Engineer: The target is a leucine rich repeat variant from Microlunatus, possibly just one domain of it, and the binder is a 65-residue minibinder.

Target: MPYFLGVCGGYDAAGPARLRKVGGVSCISFLSPEQRATLGQVTCELSPEEVRAAHPMPPVTDGTLARIRLLARNPDPLIRAAAASKRQAPAETLDALSRDADLTVRSSVARNESASAEVLRRLAGDPSAQVRGWVAANRACPRELLEKLAGDPDETVRKVVDWAFAWA

Starting design: MSRIERLKRRLERVARRIERRLERVRRRGENKEEAFSYANQLLEIFFAIRSNDERAMEFLVEELE

Backbone model:
């Protein structure tokens, strides 16, 4: 259901339309009412000035990074996945979340264009075909990893690699 | 037919449409960003169906249909 889109539309303070397609059909769009309340509580930590400065594109601040790190430690895996989807997520945060027990969190890291080659290399060996598929679909994926994933045991992963090689 | 099965059939139709669009873009060798967007949408659909994730399937139908 469009809970995330409604929350993004009602990010209110965050100008949700601009962030609405971050990750496209991101994990946030699947949040329960309780999970949305938790996410809303965290996002309410933004000051009105921080919200206003986010439009147009302001520089990354220490407050922004601190907030992402906070989300990344949340006990709810959907909230951690939201942190993993942030383009501004610190490298050490993405590295830690790439080892997360939750599949959705690791998938969100695999989809993040800011993920380092080292993180993507780790996730290319992930036990989940979903994670490996997102690595192959990631624009930042090194060619060497695409070559490795071309031999992947999972058919869907191999299909993604075929699509990616057509552009490489 | 169950709700999940109905959602899967709808998404399968969407996926076929997107695959055709992706193939056309690939043949022309233009607009890599559009091609990546289509590929991402297909991957979302394939894994939502495979995992029986009803919430993901409902969202994808609403977003992409």
């Amino acid at each position: 259901m469009p809970y995330f889109l409604g929350v993004c539309g009602g990010y209110d303070a965050a100008g949700p339309a601009r962030l609405r397609k971050v990750g496209g059909v991101s994990c946030i769009s699947f949040l329960s009412p309780e999970q949305r309340a938790t996410l809303g509580q965290v996002t309410c930590e933004l000051s009105p000035e921080e919200v206003r400065a986010a439009h147009p594109m302001p520089p990354v601040t220490d407050g922004t990074l601190a907030r992402i790190r906070l989300l990344a430690r949340n006990p709810d895996p959907l909230i951690r996945a939201a942190a993993a989807s942030k383009r501004q997520a610190p490298a050490e945060t993405l590295d830690a979340l790439s080892r997360d027990a939750d599949l959705t969190v690791r998938s969100s890291v695999a989809r993040n264009e800011s993920a380092s080659a080292e993180v993507l290399r780790r996730l290319a060996g992930d036990p989940s075909a979903q994670v490996r598929g997102w690595v192959a679909a990631n624009r930042a994926c090194p060619r060497e990893l695409l070559e490795k994933l071309a031999g992947d045991p999972d058919e869907t992963v191999r299909k993604v690699v075929d699509w990616a090689f057509a552009w490489a | 037919m169950s709700r999940i099965e109905r959602l899967k059939r709808r998404l399968e139709r969407v996926a076929r449409r997107i695959e055709r669009r992706l193939e056309r873009v690939r043949r022309r060798g233009e607009n890599k960003e559009e091609a990546f967007s289509y590929a991402n949408q297909l991957l979302e659909i394939f894994f939502a169906i495979r995992s029986n994730d009803e919430r993901a399937m409902e969202f994808l139908v609403e977003e992409l249909e």

How does the binder sit?

Analyst: Every structure and effect on binding here is a computed estimate, and none is a measurement. The binder's second helix makes most of the contacts, laying Leu43, Phe46 and Phe47 along the target's surface around Trp134, Thr156 and Trp163. Its Glu33, Glu44 and Arg50 form salt bridges. The first helix reaches the target's Trp163 and Trp167, and the third rests on the target's Val25, Ser29 and Phe30.

Engineer: Take E44G, in the second helix. Binder Glu44 pairs with the target's Arg111 and lies against its Val25 and Trp134.

Analyst: That is predicted to be damaging, so the starting design remains the current lead. Gly44 keeps no stable contact, and the binder shifts. Losing the charge pair probably matters, and glycine also tends to loosen helices.

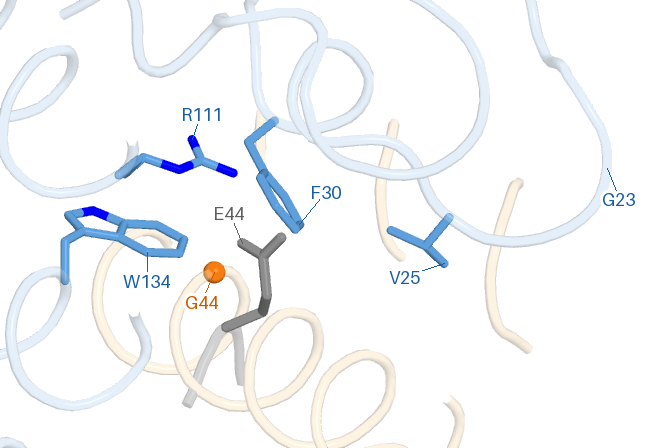
E44G near target Arg111 and Trp134, with the old side chain in gray, the new one in orange and target residues in blue. The close-ups each come from a single predicted structure, whose polar contacts are dashed; only those that persist from model to model count as bonds in the text.

Engineer: What about N31S? Binder Asn31 is in a loop and has no lasting contact.

Analyst: It is tolerated, scoring level with the current lead, and is not kept. Ser31 is equally detached. The binder moves and sheds some contacts with target Val25 and Phe30, which suggests those are dispensable.

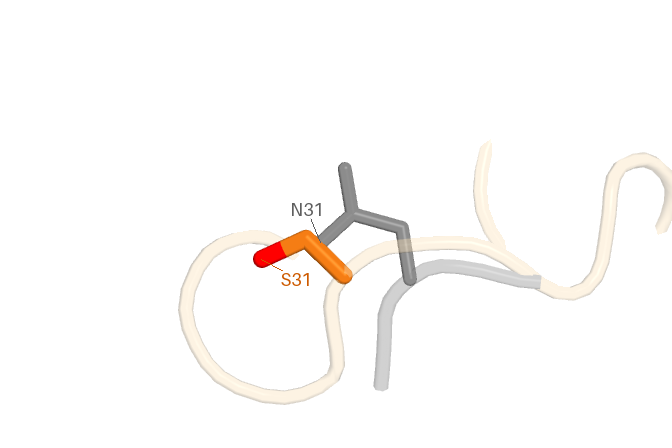
N31S, with no target residue near enough to draw.

Engineer: Consider E33Y, L43I and F47T together in the second helix. Glu33 pairs with target Arg139, Leu43 touches target Gly133, Trp134 and Val160, and Phe47 covers target Ala129, Gln130 and Thr156.

Analyst: The variant scores far below the current lead and cannot be placed reliably. It removes a charge, reshapes a central side chain and drops an aromatic ring, and any of these could be responsible.

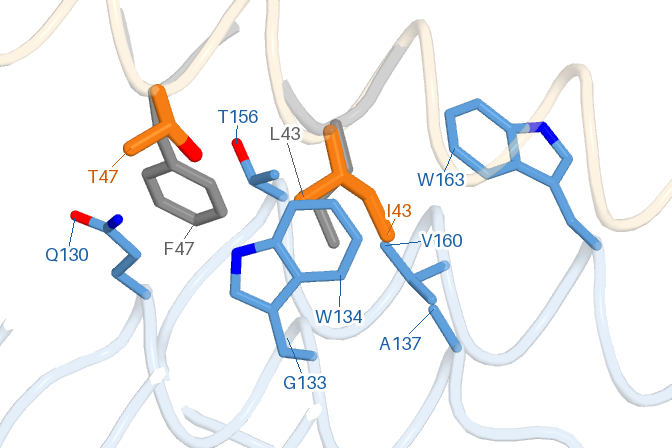
L43I and F47T laid onto the earlier design's pose, near target Gln130, Trp134 and Val160.

Engineer: And F46L, F47I and F59L? Phe46 meets the target's Thr156 and Trp163, neighbouring Phe47 its Ala129, Gln130 and Thr156, and third-helix Phe59 its Val25 and Ser29.

Analyst: A large predicted loss, with no trustworthy binding position. Three smaller aliphatic side chains may fail to cover what the rings did, though I cannot separate their effects.

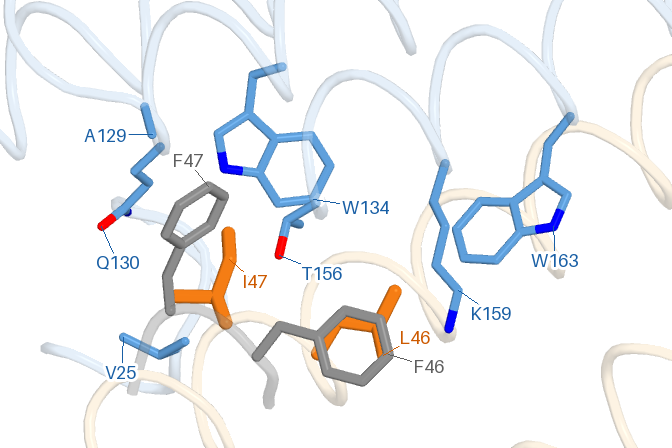
F47I and F46L near target Gln130, Thr156 and Trp163.

Engineer: How does F59Y fare alone, replacing the ring that rests on target Val25 and Ser29?

Analyst: The score is essentially unchanged, so the current lead stands. Tyr59 touches target Gly9 and Arg20 instead, while binder Ala56 and Leu60 lose their contacts. The third helix seems able to settle in several ways.

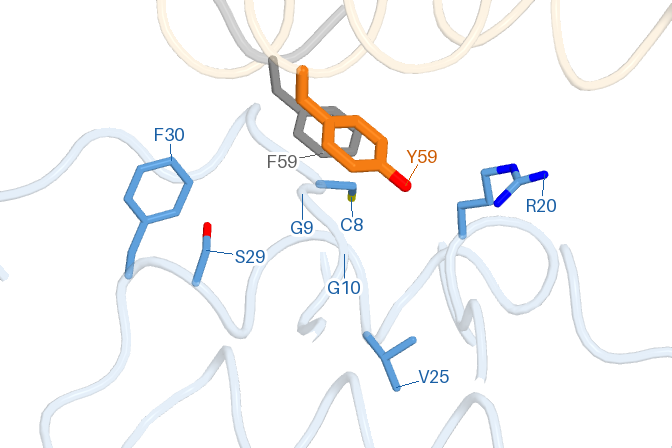
F59Y near target Gly9, Arg20, Val25 and Ser29.

Engineer: Take F47M with F59L, replacing the ring on target Ala129, Gln130 and Thr156 and the one on target Val25 and Ser29.

Analyst: That pair is far inferior by the score, and its placement is uncertain. Every variant so far that replaces Phe47 fares badly, so I suspect its broad ring is needed. Other substitutions always accompany it, however, so F59L could share the blame.

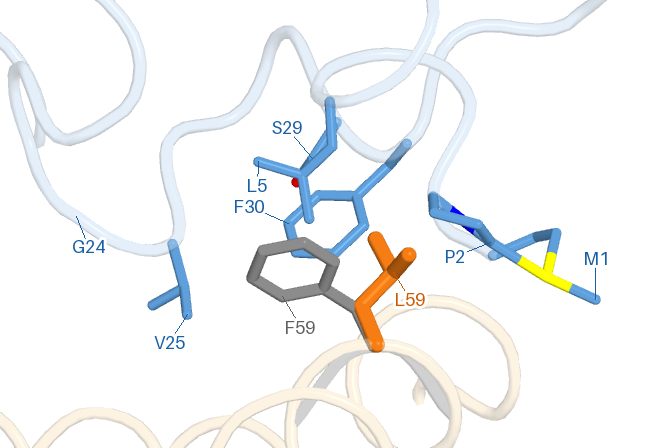
F59L laid onto the earlier design's pose, near target Val25, Ser29 and Phe30.

Engineer: What does V25A do? The binder's own Val25, in the first helix, has no regular contact with the target.

Analyst: It is predicted to be neutral and is not adopted. Ala25 makes no contact either, so the trimming probably costs little. The binder shifts, and its Glu44 leaves target Val25.

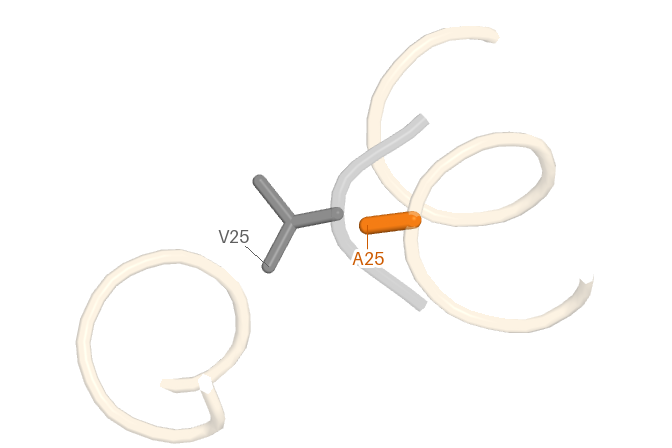
Binder V25A, with no target residue within drawing range.

Engineer: Consider A35G with R50E, both in the second helix. Ala35 lies against target Trp167, while Arg50 pairs with target Asp154 and hydrogen-bonds to target Thr156.

Analyst: This scores below the current lead, without a dependable pose. Glutamate might repel Asp154, and glycine might weaken the helix and its packing on Trp167. Either could explain it.

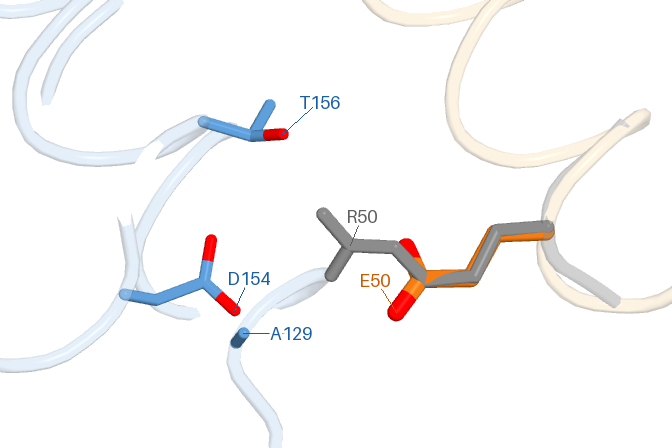
R50E laid onto the earlier design's pose, near target Ala129, Asp154 and Thr156.

Engineer: And E62M? Glu62, in the third helix, holds nothing on the target.

Analyst: There is no clear predicted gain or loss, and the current lead stays. Met62 finds no partner, so its hydrophobic surface seems to go unused. A shift removes some contacts with target Val25 and Phe30.

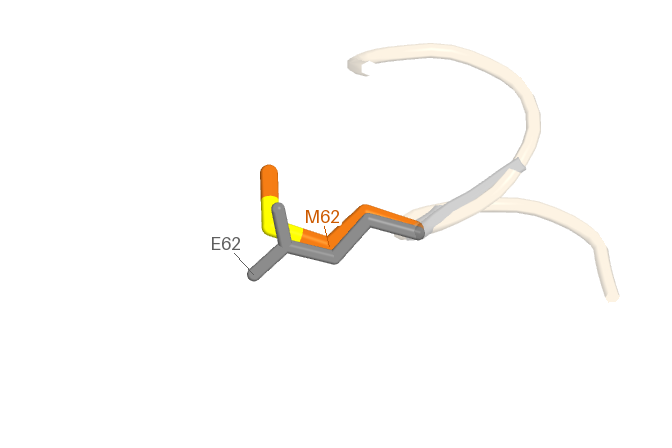
E62M, with the old binder laid onto the new pose and no target residue close enough to show.

Engineer: What about E33D, F36Y and F59Y? Glu33 pairs with target Arg139, nearby Phe36 only grazes target Ala137 and Arg139, and Phe59 rests on target Val25 and Ser29.

Analyst: The combination is predicted to be advantageous and becomes the current lead. In a shifted pose, Asp33 keeps the salt bridge, Tyr36 packs against Arg139 and target Trp167 and hydrogen-bonds to the latter, and Tyr59 has no stable contact. Tyrosine's ring and hydroxyl plausibly suit that mixed aromatic and polar patch, but no variant isolates F36Y.

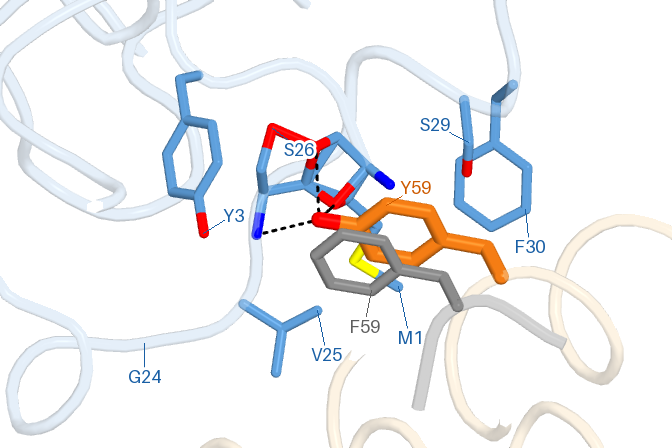
F59Y near target Val25, Ser26, Ser29 and Phe30.

Engineer: Take A56Q on that design, where Ala56 of the third helix no longer holds the target.

Analyst: It scores about the same and is left out. The binder shifts, and Gln56 merely brushes target Phe30, probably too lightly to matter.

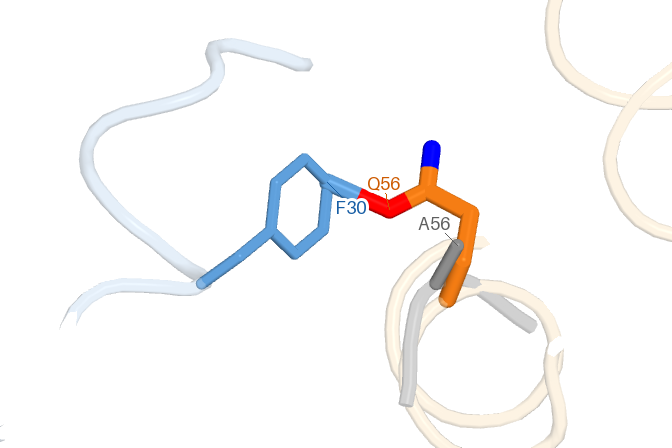
A56Q beside target Phe30.

Engineer: How about L22F? Leu22, in the first helix, sits against target Trp163 and Trp167.

Analyst: It is tolerated, but the current lead remains. Phe22 touches the same tryptophans, while a shift costs binder Lys32 its hydrogen bond to the Trp167 backbone. Either hydrophobic side chain appears adequate.

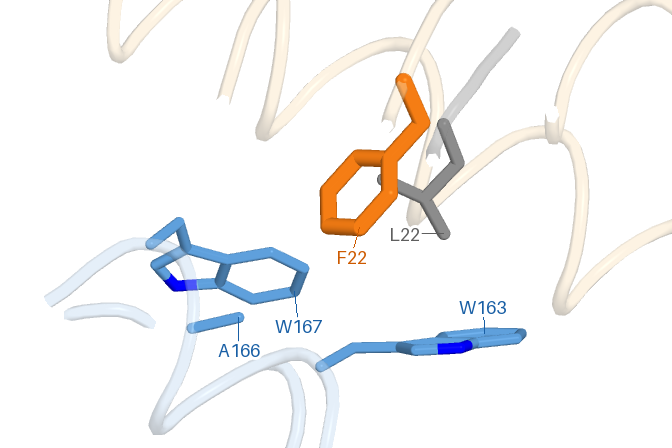
L22F near target Trp163, Ala166 and Trp167.

Engineer: Consider L43T. Leu43 lies midway along the second helix, against target Gly133, Trp134 and Val160.

Analyst: That brings a large predicted gain and gives a new current lead. Thr43 still touches Trp134 and Val160. As the binder resettles, its Leu22 and Ala35 reach target Ala166 and its Tyr36 hydrogen-bonds to target Glu113, though some contacts go, including a salt bridge from binder Glu19 to target Lys159. A shorter side chain may let the helix seat better. The earlier L43I came with other substitutions, so it says little about this.

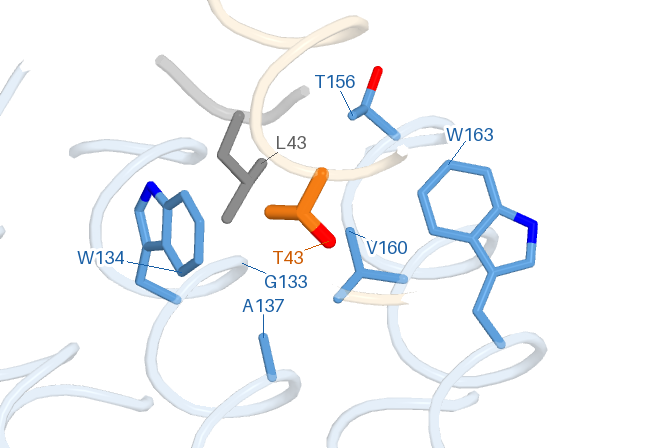
L43T near target Gly133, Trp134 and Val160.

Engineer: And Y36E with E63D? Tyr36 bonds to target Glu113 and packs against target Arg139 and Trp167. Glu63, near the binder's end, skims target Val22.

Analyst: The predictions put this far below the current lead. Glu36 still touches Arg139 and Trp167, even forming a salt bridge with the arginine, while Asp63 grazes target Tyr3 and Lys21. The bond to Glu113 goes, and binder Ala35 leaves target Ala166. Losing the ring, or bringing an acid near Glu113, may be the cause, but E63D cannot be excluded.

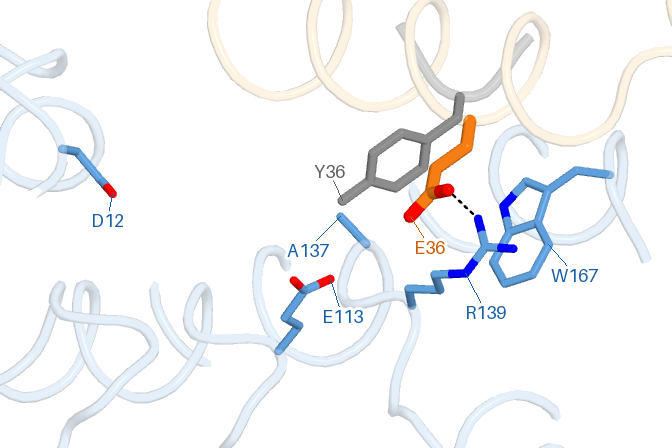
Y36E near target Glu113, Arg139 and Trp167.

Engineer: What does V61I do? Val61 is in the third helix, without a consistent target contact.

Analyst: It is neither superior nor inferior by the score, and is not carried forward. The pose moves, but Ile61 stays off the interface, where an extra carbon probably changes little.

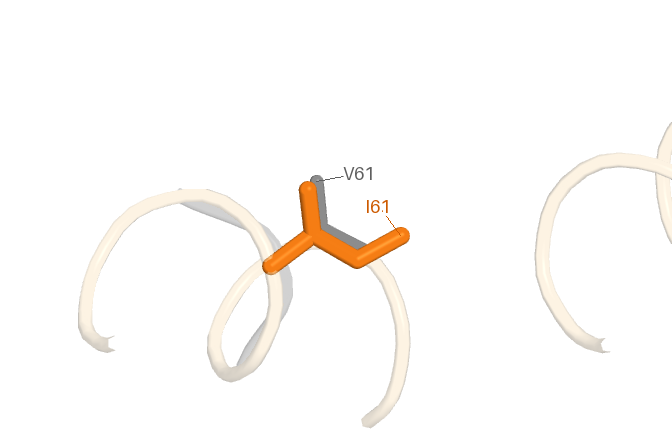
V61I, with the old binder laid onto the new pose and no target residue near enough to appear.

Engineer: Take A39I with E44D in the second helix. Ala39 touches target Trp163, and Glu44 pairs with target Arg111 and lies against target Trp134.

Analyst: The pair scores above the current lead and replaces it. Ile39 spans target Ala137, Trp163 and Ala164. Asp44 keeps Arg111 and Trp134, hydrogen-bonds to target Tyr3 and Tyr11, and touches target Leu5. The shift restores binder Glu19's salt bridge to Lys159, while the Ala166 and Glu113 contacts gained with L43T disappear. Fuller hydrophobic packing and a better-placed acid could both contribute.

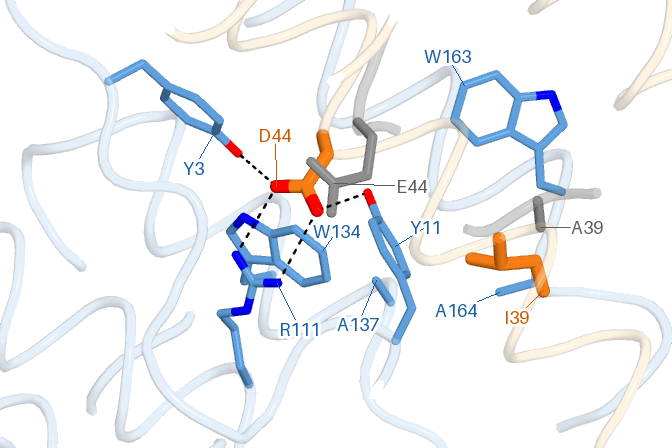
E44D and A39I near target Tyr3, Tyr11, Arg111, Ala137 and Trp163.

Engineer: Which design is best overall?

Analyst: That one, carrying E33D, F36Y, A39I, L43T, E44D and F59Y. It scores far above the start, with a confidently predicted interface.

Final design: MSRIERLKRRLERVARRIERRLERVRRRGENKDEAYSYINQLTDIFFAIRSNDERAMEYLVEELE

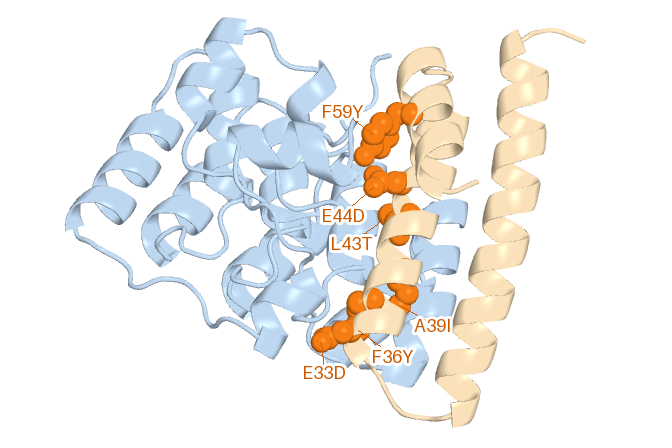
The final complex, with the target pale blue, the binder pale orange and side chains that differ from the start as orange spheres.

Engineer: What does this target want from a binder?

Analyst: The predictions favor an interface carried by the second helix. The clearest preference is for a small side chain, threonine, at binder position 43, against target Trp134 and Val160. On evidence from combined substitutions, they also favor tyrosine at 36 by target Arg139 and Trp167, isoleucine at 39 by target Trp163, and retaining the rings at 46 and 47. Charges should complement the target, with acids at 33 and 44 for its Arg139 and Arg111, and arginine at 50 for its Asp154.

Glycine at 44 is predicted to be damaging. Glycine at 35, acids at 36 or 50, and nonaromatic residues at 46, 47 or 59 also look best avoided, although each appears only in combinations. Single substitutions at binder positions 22, 25, 31, 56, 61 and 62 offer little predicted benefit.